# A nanobody against a Bacillaceae glycosyltransferase 2-like domain

The starting design is a 120-residue nanobody that sits across a helix and a strand of its target, a glycosyltransferase 2-like domain-containing protein from Bacillaceae. All structures and binding effects here come from computation, and none has been measured in a laboratory.

Target sequence: MVKISLCMIVKNEEEVLRQCLDSVKGICDEIIIVDTGSTDKTKELAGEYTKKVIDFEWIDDFSAARNFAFQQATSPYILWLDADDILQEENQKNSKS

Starting nanobody: QVKLQQSGGGLVQPGGSLRLSCAASESVHGVLFWGWYRQAPGNQRELVATIFAGGSTFYADSVKGRFTISRDNAKNTVYLQMNNLEPGDTAVYYCNLLQLLSPGILENYWGQGTQVTVSS

Structure prediction before any mutation:
Amino acid sequence: MVKISLCMIVKNEEEVLRQCLDSVKGICDEIIIVDTGSTDKTKELAGEYTKKVIDFEWIDDFSAARNFAFQQATSPYILWLDADDILQEENQKNSKS
Amino acid sequence: QVKLQQSGGGLVQPGGSLRLSCAASESVHGVLFWGWYRQAPGNQRELVATIFAGGSTFYADSVKGRFTISRDNAKNTVYLQMNNLEPGDTAVYYCNLLQLLSPGILENYWGQGTQVTVSS
């Protein structure tokens, strides 16, 4: 199986983040979550899945935050998901292949 | 699969120059960024320079003004020109390329590493 790094940018996603991360945790070898200024429980929830919860000061440049997240990844493959996405089981198999 | 072949390192005196090359084995579509990291013994890997898909560049503060990254699409190659080298630039330099394969799926490529030693 190839190694996969999950990269996400989040801000105030406490309502959806657990569902998203639960859908992918079985296929990811590394999870990198860049938080751009959450004031809710988002970082606490992310910490249940990974120690790589990294603060990134928002500077009105989504590409900068995205590229920063990608540059933290160490696996040959990177999976990018928005916090409100769910990776279905059949899509999980396709992503891993 | 794309492979990255590095060349151009070596031993140089302080104040000297080197040019690193990183050639991709084939034309690569969907490159988000291509660049260089370095790692000295006992240290964590650090980002040195990056060229992004749109042509913009990033340099670490420690190399700004001394290093220049450029890309030659016809040769599938990125270059790092390193001028006014200092002993603190001594490290193994790794080329890195990130490719968008499909929505939400990216592939991370690394070169084999090239030693740069700046010594009097």

Residues are numbered sequentially along each chain, not by an antibody scheme.

On the helix, the binder's L32 and F33 (CDR1) and L98 (CDR3) gather around target F70. Target Q71 touches binder F33 and forms hydrogen bonds with binder T50 and, through its backbone, framework Y37. Binder F52 (CDR2) rests on target N67.

CDR3 follows the strand and its adjoining loop, with binder G104, L106 and N108 pairing backbone to backbone with target W80, I78 and P76, respectively. The binder's L106 side chain lies against target F70 and I78, while its L101 and E107 meet target Y77.

Each variant makes one or more swaps in the working design, the best binder so far, and is compared with it.

## The helix face and the strand beside it

Can you tell whether F52->H with L98->V improves the binder's affinity for the target?

Prediction: No, affinity drops. Binder F52 covers target N67 and binder L98 touches target F70, but the variant cannot be placed reliably. A more polar ring and a shorter side chain may both cover the helix less well, though their effects cannot be separated.

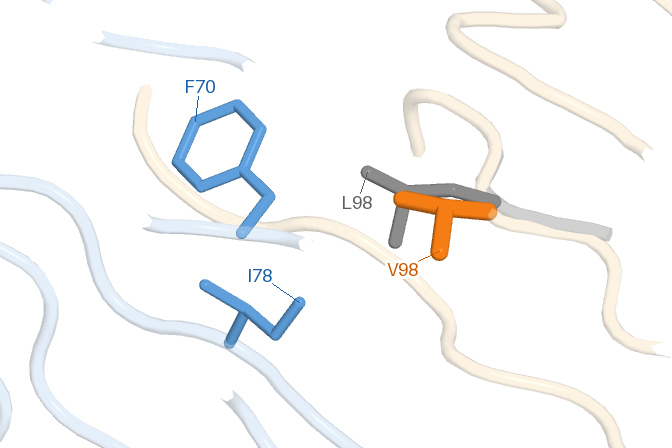
L98->V is shown near target F70 and I78, with the old side chain gray, the new one orange and target residues blue. Each close-up shows one of several predicted models, with close polar atoms joined by dashes; the text goes by what most predictions agree on, which may be fewer bonds.

Could L101->A cost the binder some of its grip?

Prediction: Yes, the grip loosens sharply. In CDR3, leucine lies against the ring of target Y77, which alanine's methyl group would struggle to reach. No dependable binding position emerges, so lost nonpolar contact is only a likely explanation.

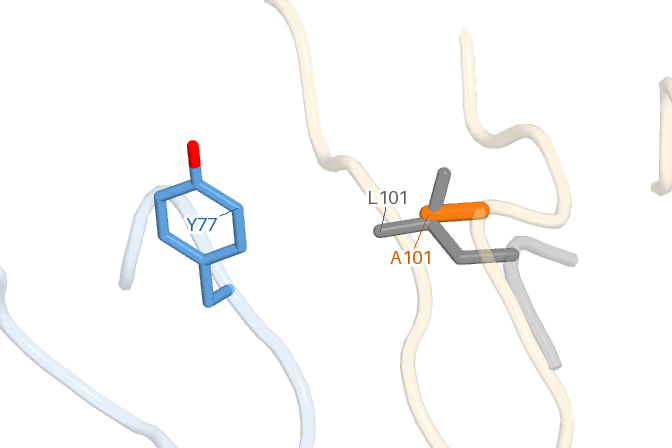
L101->A is shown beside target Y77.

How would F33->H with G104->F change the binder's engagement with the target?

Prediction: It weakens engagement. Binder F33 touches target F70 and Q71, and binder G104 pairs with the backbone of target W80; the variant's placement is uncertain. Added polarity at the helix or added bulk at the strand could be responsible.

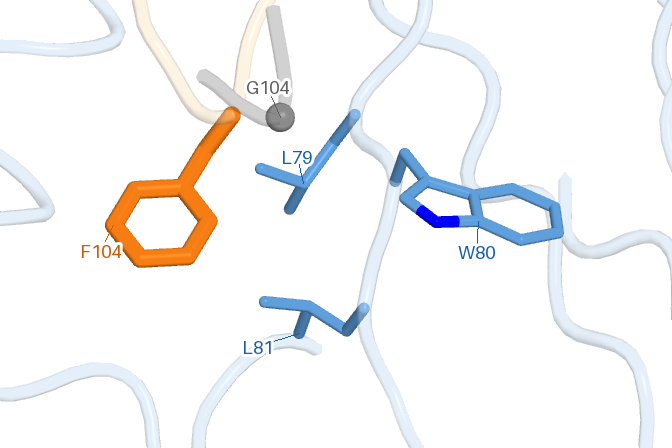
G104->F is shown with target L79, W80 and L81.

What is the binding outcome of F33->T?

Prediction: A large reduction. The small, polar threonine replaces a ring that spans target F70 and Q71. The resulting complex is too uncertain to read, but the loss suggests that this spot needs a broad side chain.

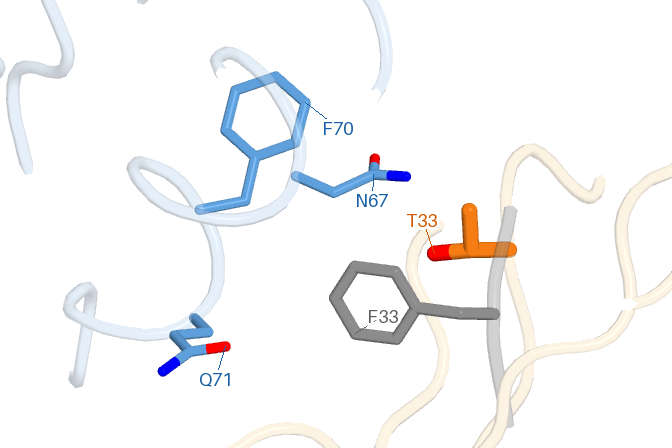
F33->T is shown with target N67, F70 and Q71.

Does F52->L improve affinity?

Prediction: No, affinity drops steeply, and the binder has no trustworthy placement. Leucine keeps the hydrophobic character of this CDR2 position but lacks a flat face, which may be what suits the planar amide of target N67.

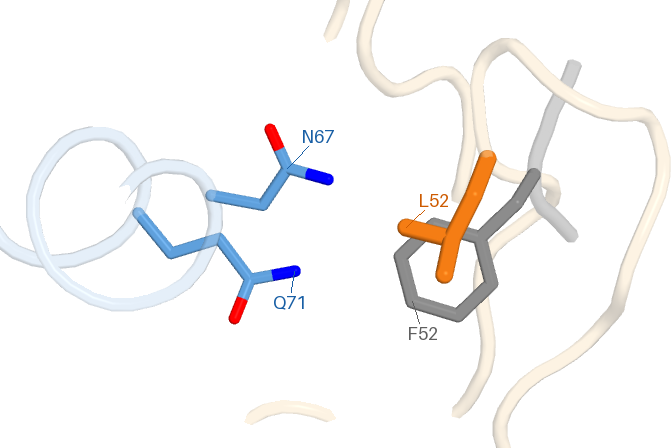
F52->L is shown with target N67 and Q71.

Could L32->I loosen the binder's hold?

Prediction: No, the hold tightens. Both side chains rest on target F70, so the contacts do not explain the gain; isoleucine's branching may subtly shape CDR1. I32 enters the working design.

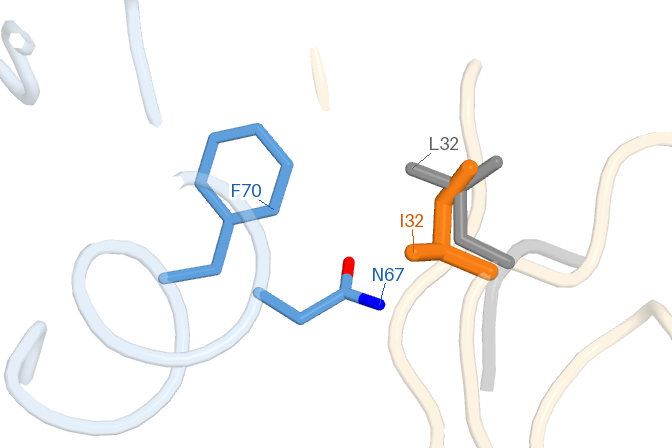
L32->I is shown with target N67 and F70.

## The CDR3 flank and the rings over the helix

How would I105->V with N108->T change engagement?

Prediction: It weakens engagement greatly. Binder position 105 only grazes the strand with either residue. T108 keeps the backbone pairing with target P76 and adds hydrogen bonds to the backbones of target S75 and P76, but lacks asparagine's snug contact with the proline. Binder L98 also leaves target I78. Lost packing may outweigh the new bonds, though neither swap is tested alone.

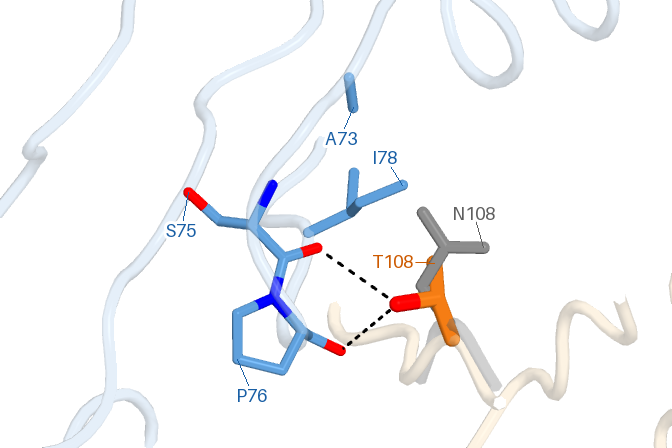
N108->T is shown with target A73, S75, P76 and I78.

What does F33->W do to binding?

Prediction: It brings a large reduction. Tryptophan retains target F70 and Q71 and also reaches N67, yet binder T50 loses its hydrogen bond to Q71 and binder L98 loses target I78. The double ring may be too bulky to let its neighbours settle.

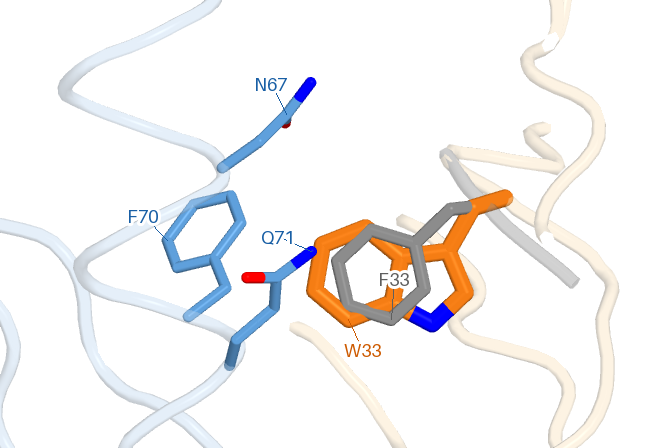
F33->W is shown with target N67, F70 and Q71.

Would you expect F52->Y to improve affinity?

Prediction: No, affinity is about steady. Tyrosine covers target N67 as phenylalanine does, consistent with a preference for a six-membered ring. The bond from binder T50 to target Q71 disappears at little apparent cost. The working design keeps F52.

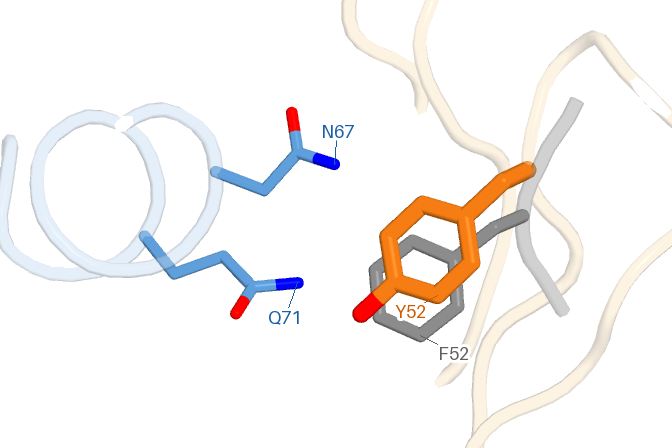
F52->Y is shown with target N67 and Q71.

## CDR3 along the strand

Could G104->S with E107->A cost the binder some grip?

Prediction: No, the grip tightens. Serine preserves the backbone pairing with target W80 and adds another hydrogen bond to that backbone. Alanine still touches target Y77, although glutamate's hydrogen bond to it is gone. Elsewhere, binder N108 gains a bond to the backbone of target A73, while binder L98 loses target I78. Small side chains may let CDR3 seat better, but the credit belongs to the pair, and both swaps are carried forward.

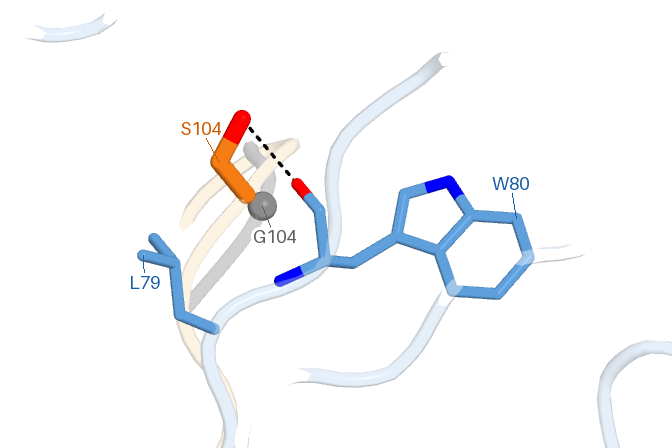
G104->S is shown with target L79 and W80.

How would P103->R with L106->I alter engagement?

Prediction: It weakens engagement greatly. Arginine, like proline, only brushes target W80. Isoleucine keeps leucine's contacts with target F70 and I78, including the backbone pairing. Binder N108 loses its bond to target A73, but that seems little for such a fall. Losing proline's rigidity or changing the branching at 106 might disturb the loop.

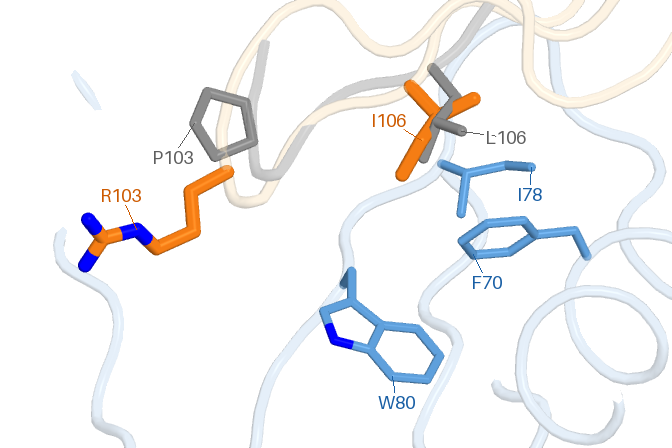
L106->I and P103->R are shown with target F70, I78 and W80.

What is the binding outcome of L100->E?

Prediction: An improvement. This CDR3 leucine has no lasting target contact, whereas glutamate comes just within reach of target R66. Opposite charges may help, although no firm salt bridge appears. Binder S104 gives up its extra bond to target W80, and E100 joins the working design.

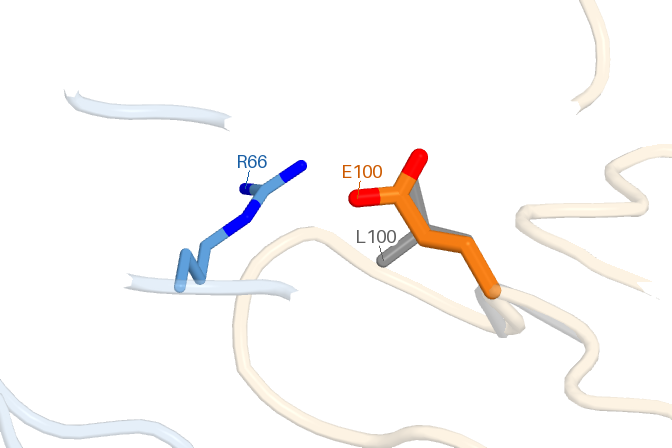
L100->E is shown near target R66.

## Where the helix meets the strand

Does F33->T with L106->V raise affinity?

Prediction: No, affinity drops steeply. Binder F33 now spans target N67, F70 and Q71, and threonine holds none of them. Valine retains leucine's contacts with target F70 and I78, and binder N108 gains I78. The missing ring is the likelier cause, given the earlier result for F33->T alone, but valine may contribute.

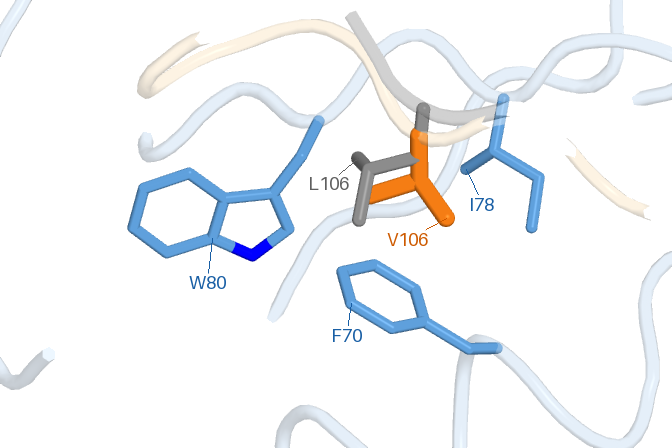
L106->V is shown with target F70, I78 and W80.

Could L106->I by itself cost some grip?

Prediction: Yes, the grip loosens. Isoleucine keeps the same partners, target F70 and I78, and binder N108 gains contact with I78. However, binder F33 slips off target F70 and Q71, and binder Y37 loses its bond to the Q71 backbone. Branching close to the backbone may shift how the binder meets the helix.

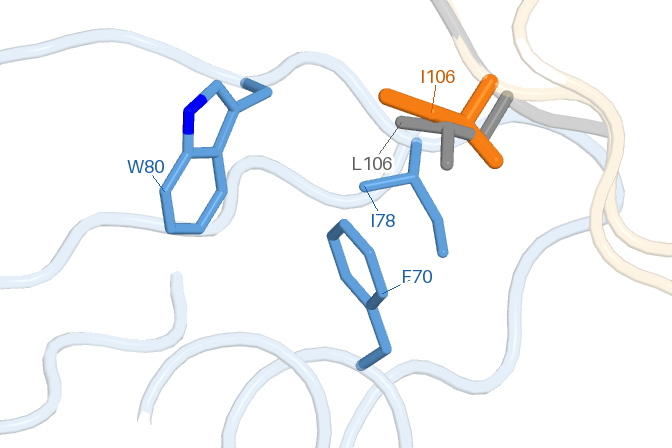
L106->I is shown with target F70, I78 and W80.

How would F33->Y together with L106->I change engagement?

Prediction: It leaves engagement about unchanged. Tyrosine touches target N67 and F70 but not Q71, and I106 keeps leucine's partners. Binder I32 picks up target F70 and binder N108 picks up target I78, while the bonds from binder T50 to target Q71 and from N108 to target A73 vanish. Since L106->I alone is unfavorable, tyrosine appears to compensate in this setting. Neither swap is kept.

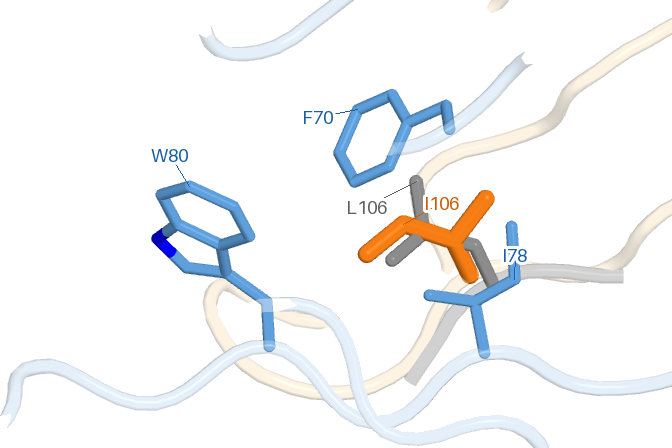
L106->I, from the variant that also carries F33->Y, is shown with target F70, I78 and W80.

What comes of combining F52->Y with L106->F?

Prediction: An improvement in binding. Y52 stays on target N67, and binder T50 again loses its bond to target Q71. F106 keeps the backbone pairing with target I78, while its side chain now touches target F70 and W80 instead of F70 and I78. A ring bridging these aromatics is the probable benefit, as F52->Y alone is neutral in an earlier design. Both swaps are carried forward.

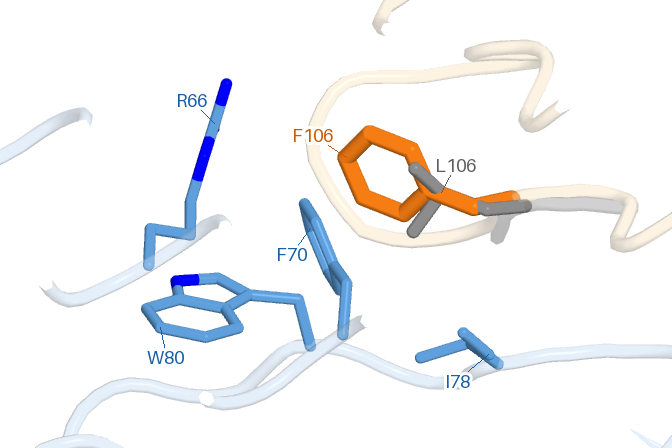
L106->F is shown with target R66, F70, I78 and W80.

Can you tell whether F106->I improves affinity?

Prediction: No, affinity drops. Isoleucine keeps target F70 and the backbone pairing but trades target W80 for I78, and binder F33 loses F70. Binder S104 regains its extra bond to W80, apparently without making up the difference. This supports the value of a ring at 106.

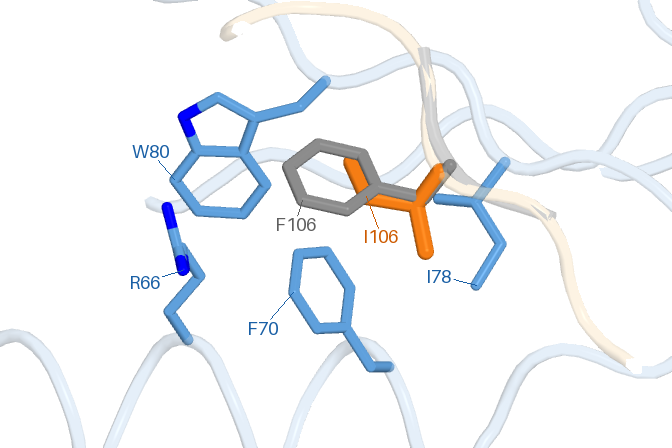
F106->I is shown with target R66, F70, I78 and W80.

Could P103->Y weaken the binder's grip?

Prediction: No, the grip stays much as before. Where proline skims target W80, tyrosine lies against it and forms a hydrogen bond with target D82. These contacts bring no clear gain, perhaps because proline's stiffening of the loop is lost. P103 stays.

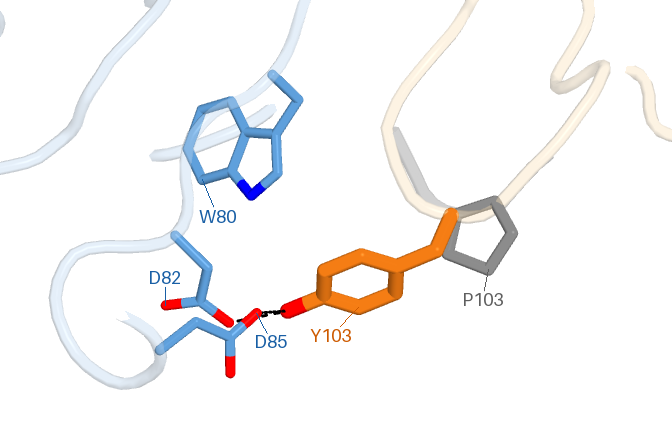
P103->Y is shown with target W80, D82 and D85.

## The complete interface

The best design overall carries L32->I, F52->Y, L100->E, G104->S, L106->F and E107->A. Its modelled interface is confident, and it is predicted to bind far better than the start.

Final nanobody: QVKLQQSGGGLVQPGGSLRLSCAASESVHGVIFWGWYRQAPGNQRELVATIYAGGSTFYADSVKGRFTISRDNAKNTVYLQMNNLEPGDTAVYYCNLLQELSPSIFANYWGQGTQVTVSS

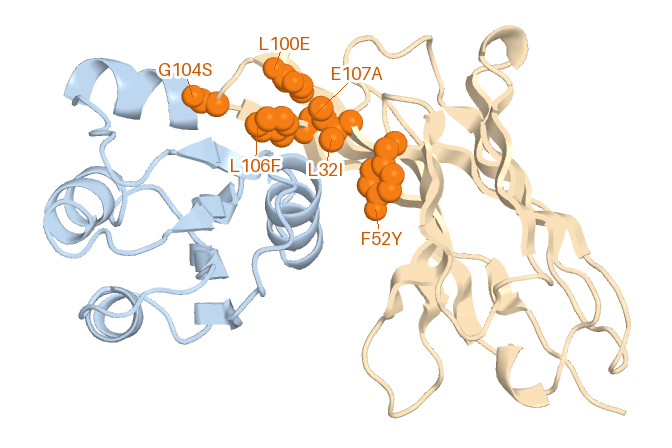
The whole final complex is shown with the target pale blue, the binder pale orange and the side chains that differ from the start as orange spheres.

## What this target wants from a binder

The predictions favor aromatic and nonpolar cover for the helix. Binder F33 spans target N67, F70 and Q71, with L98 and Y37 alongside. Binder position 52 suits phenylalanine or tyrosine over target N67, and position 106 does best with a phenylalanine bridging target F70 and W80.

Along the strand and loop, they favor backbone pairing from binder positions 104, 106 and 108, with asparagine retained at 108 and leucine at 101 against target Y77. Serine at binder 104 and alanine at 107 help as a pair. Isoleucine at 32 and glutamate at 100, near target R66, also help, although neither is a firm contact in the final complex.

The predictions argue against threonine or tryptophan at binder position 33, leucine at 52, alanine at 101 and a lone swap to isoleucine at 106. Extra hydrogen bonds are no guarantee of better predicted binding, and well-fitted side chains around target F70 appear to matter more.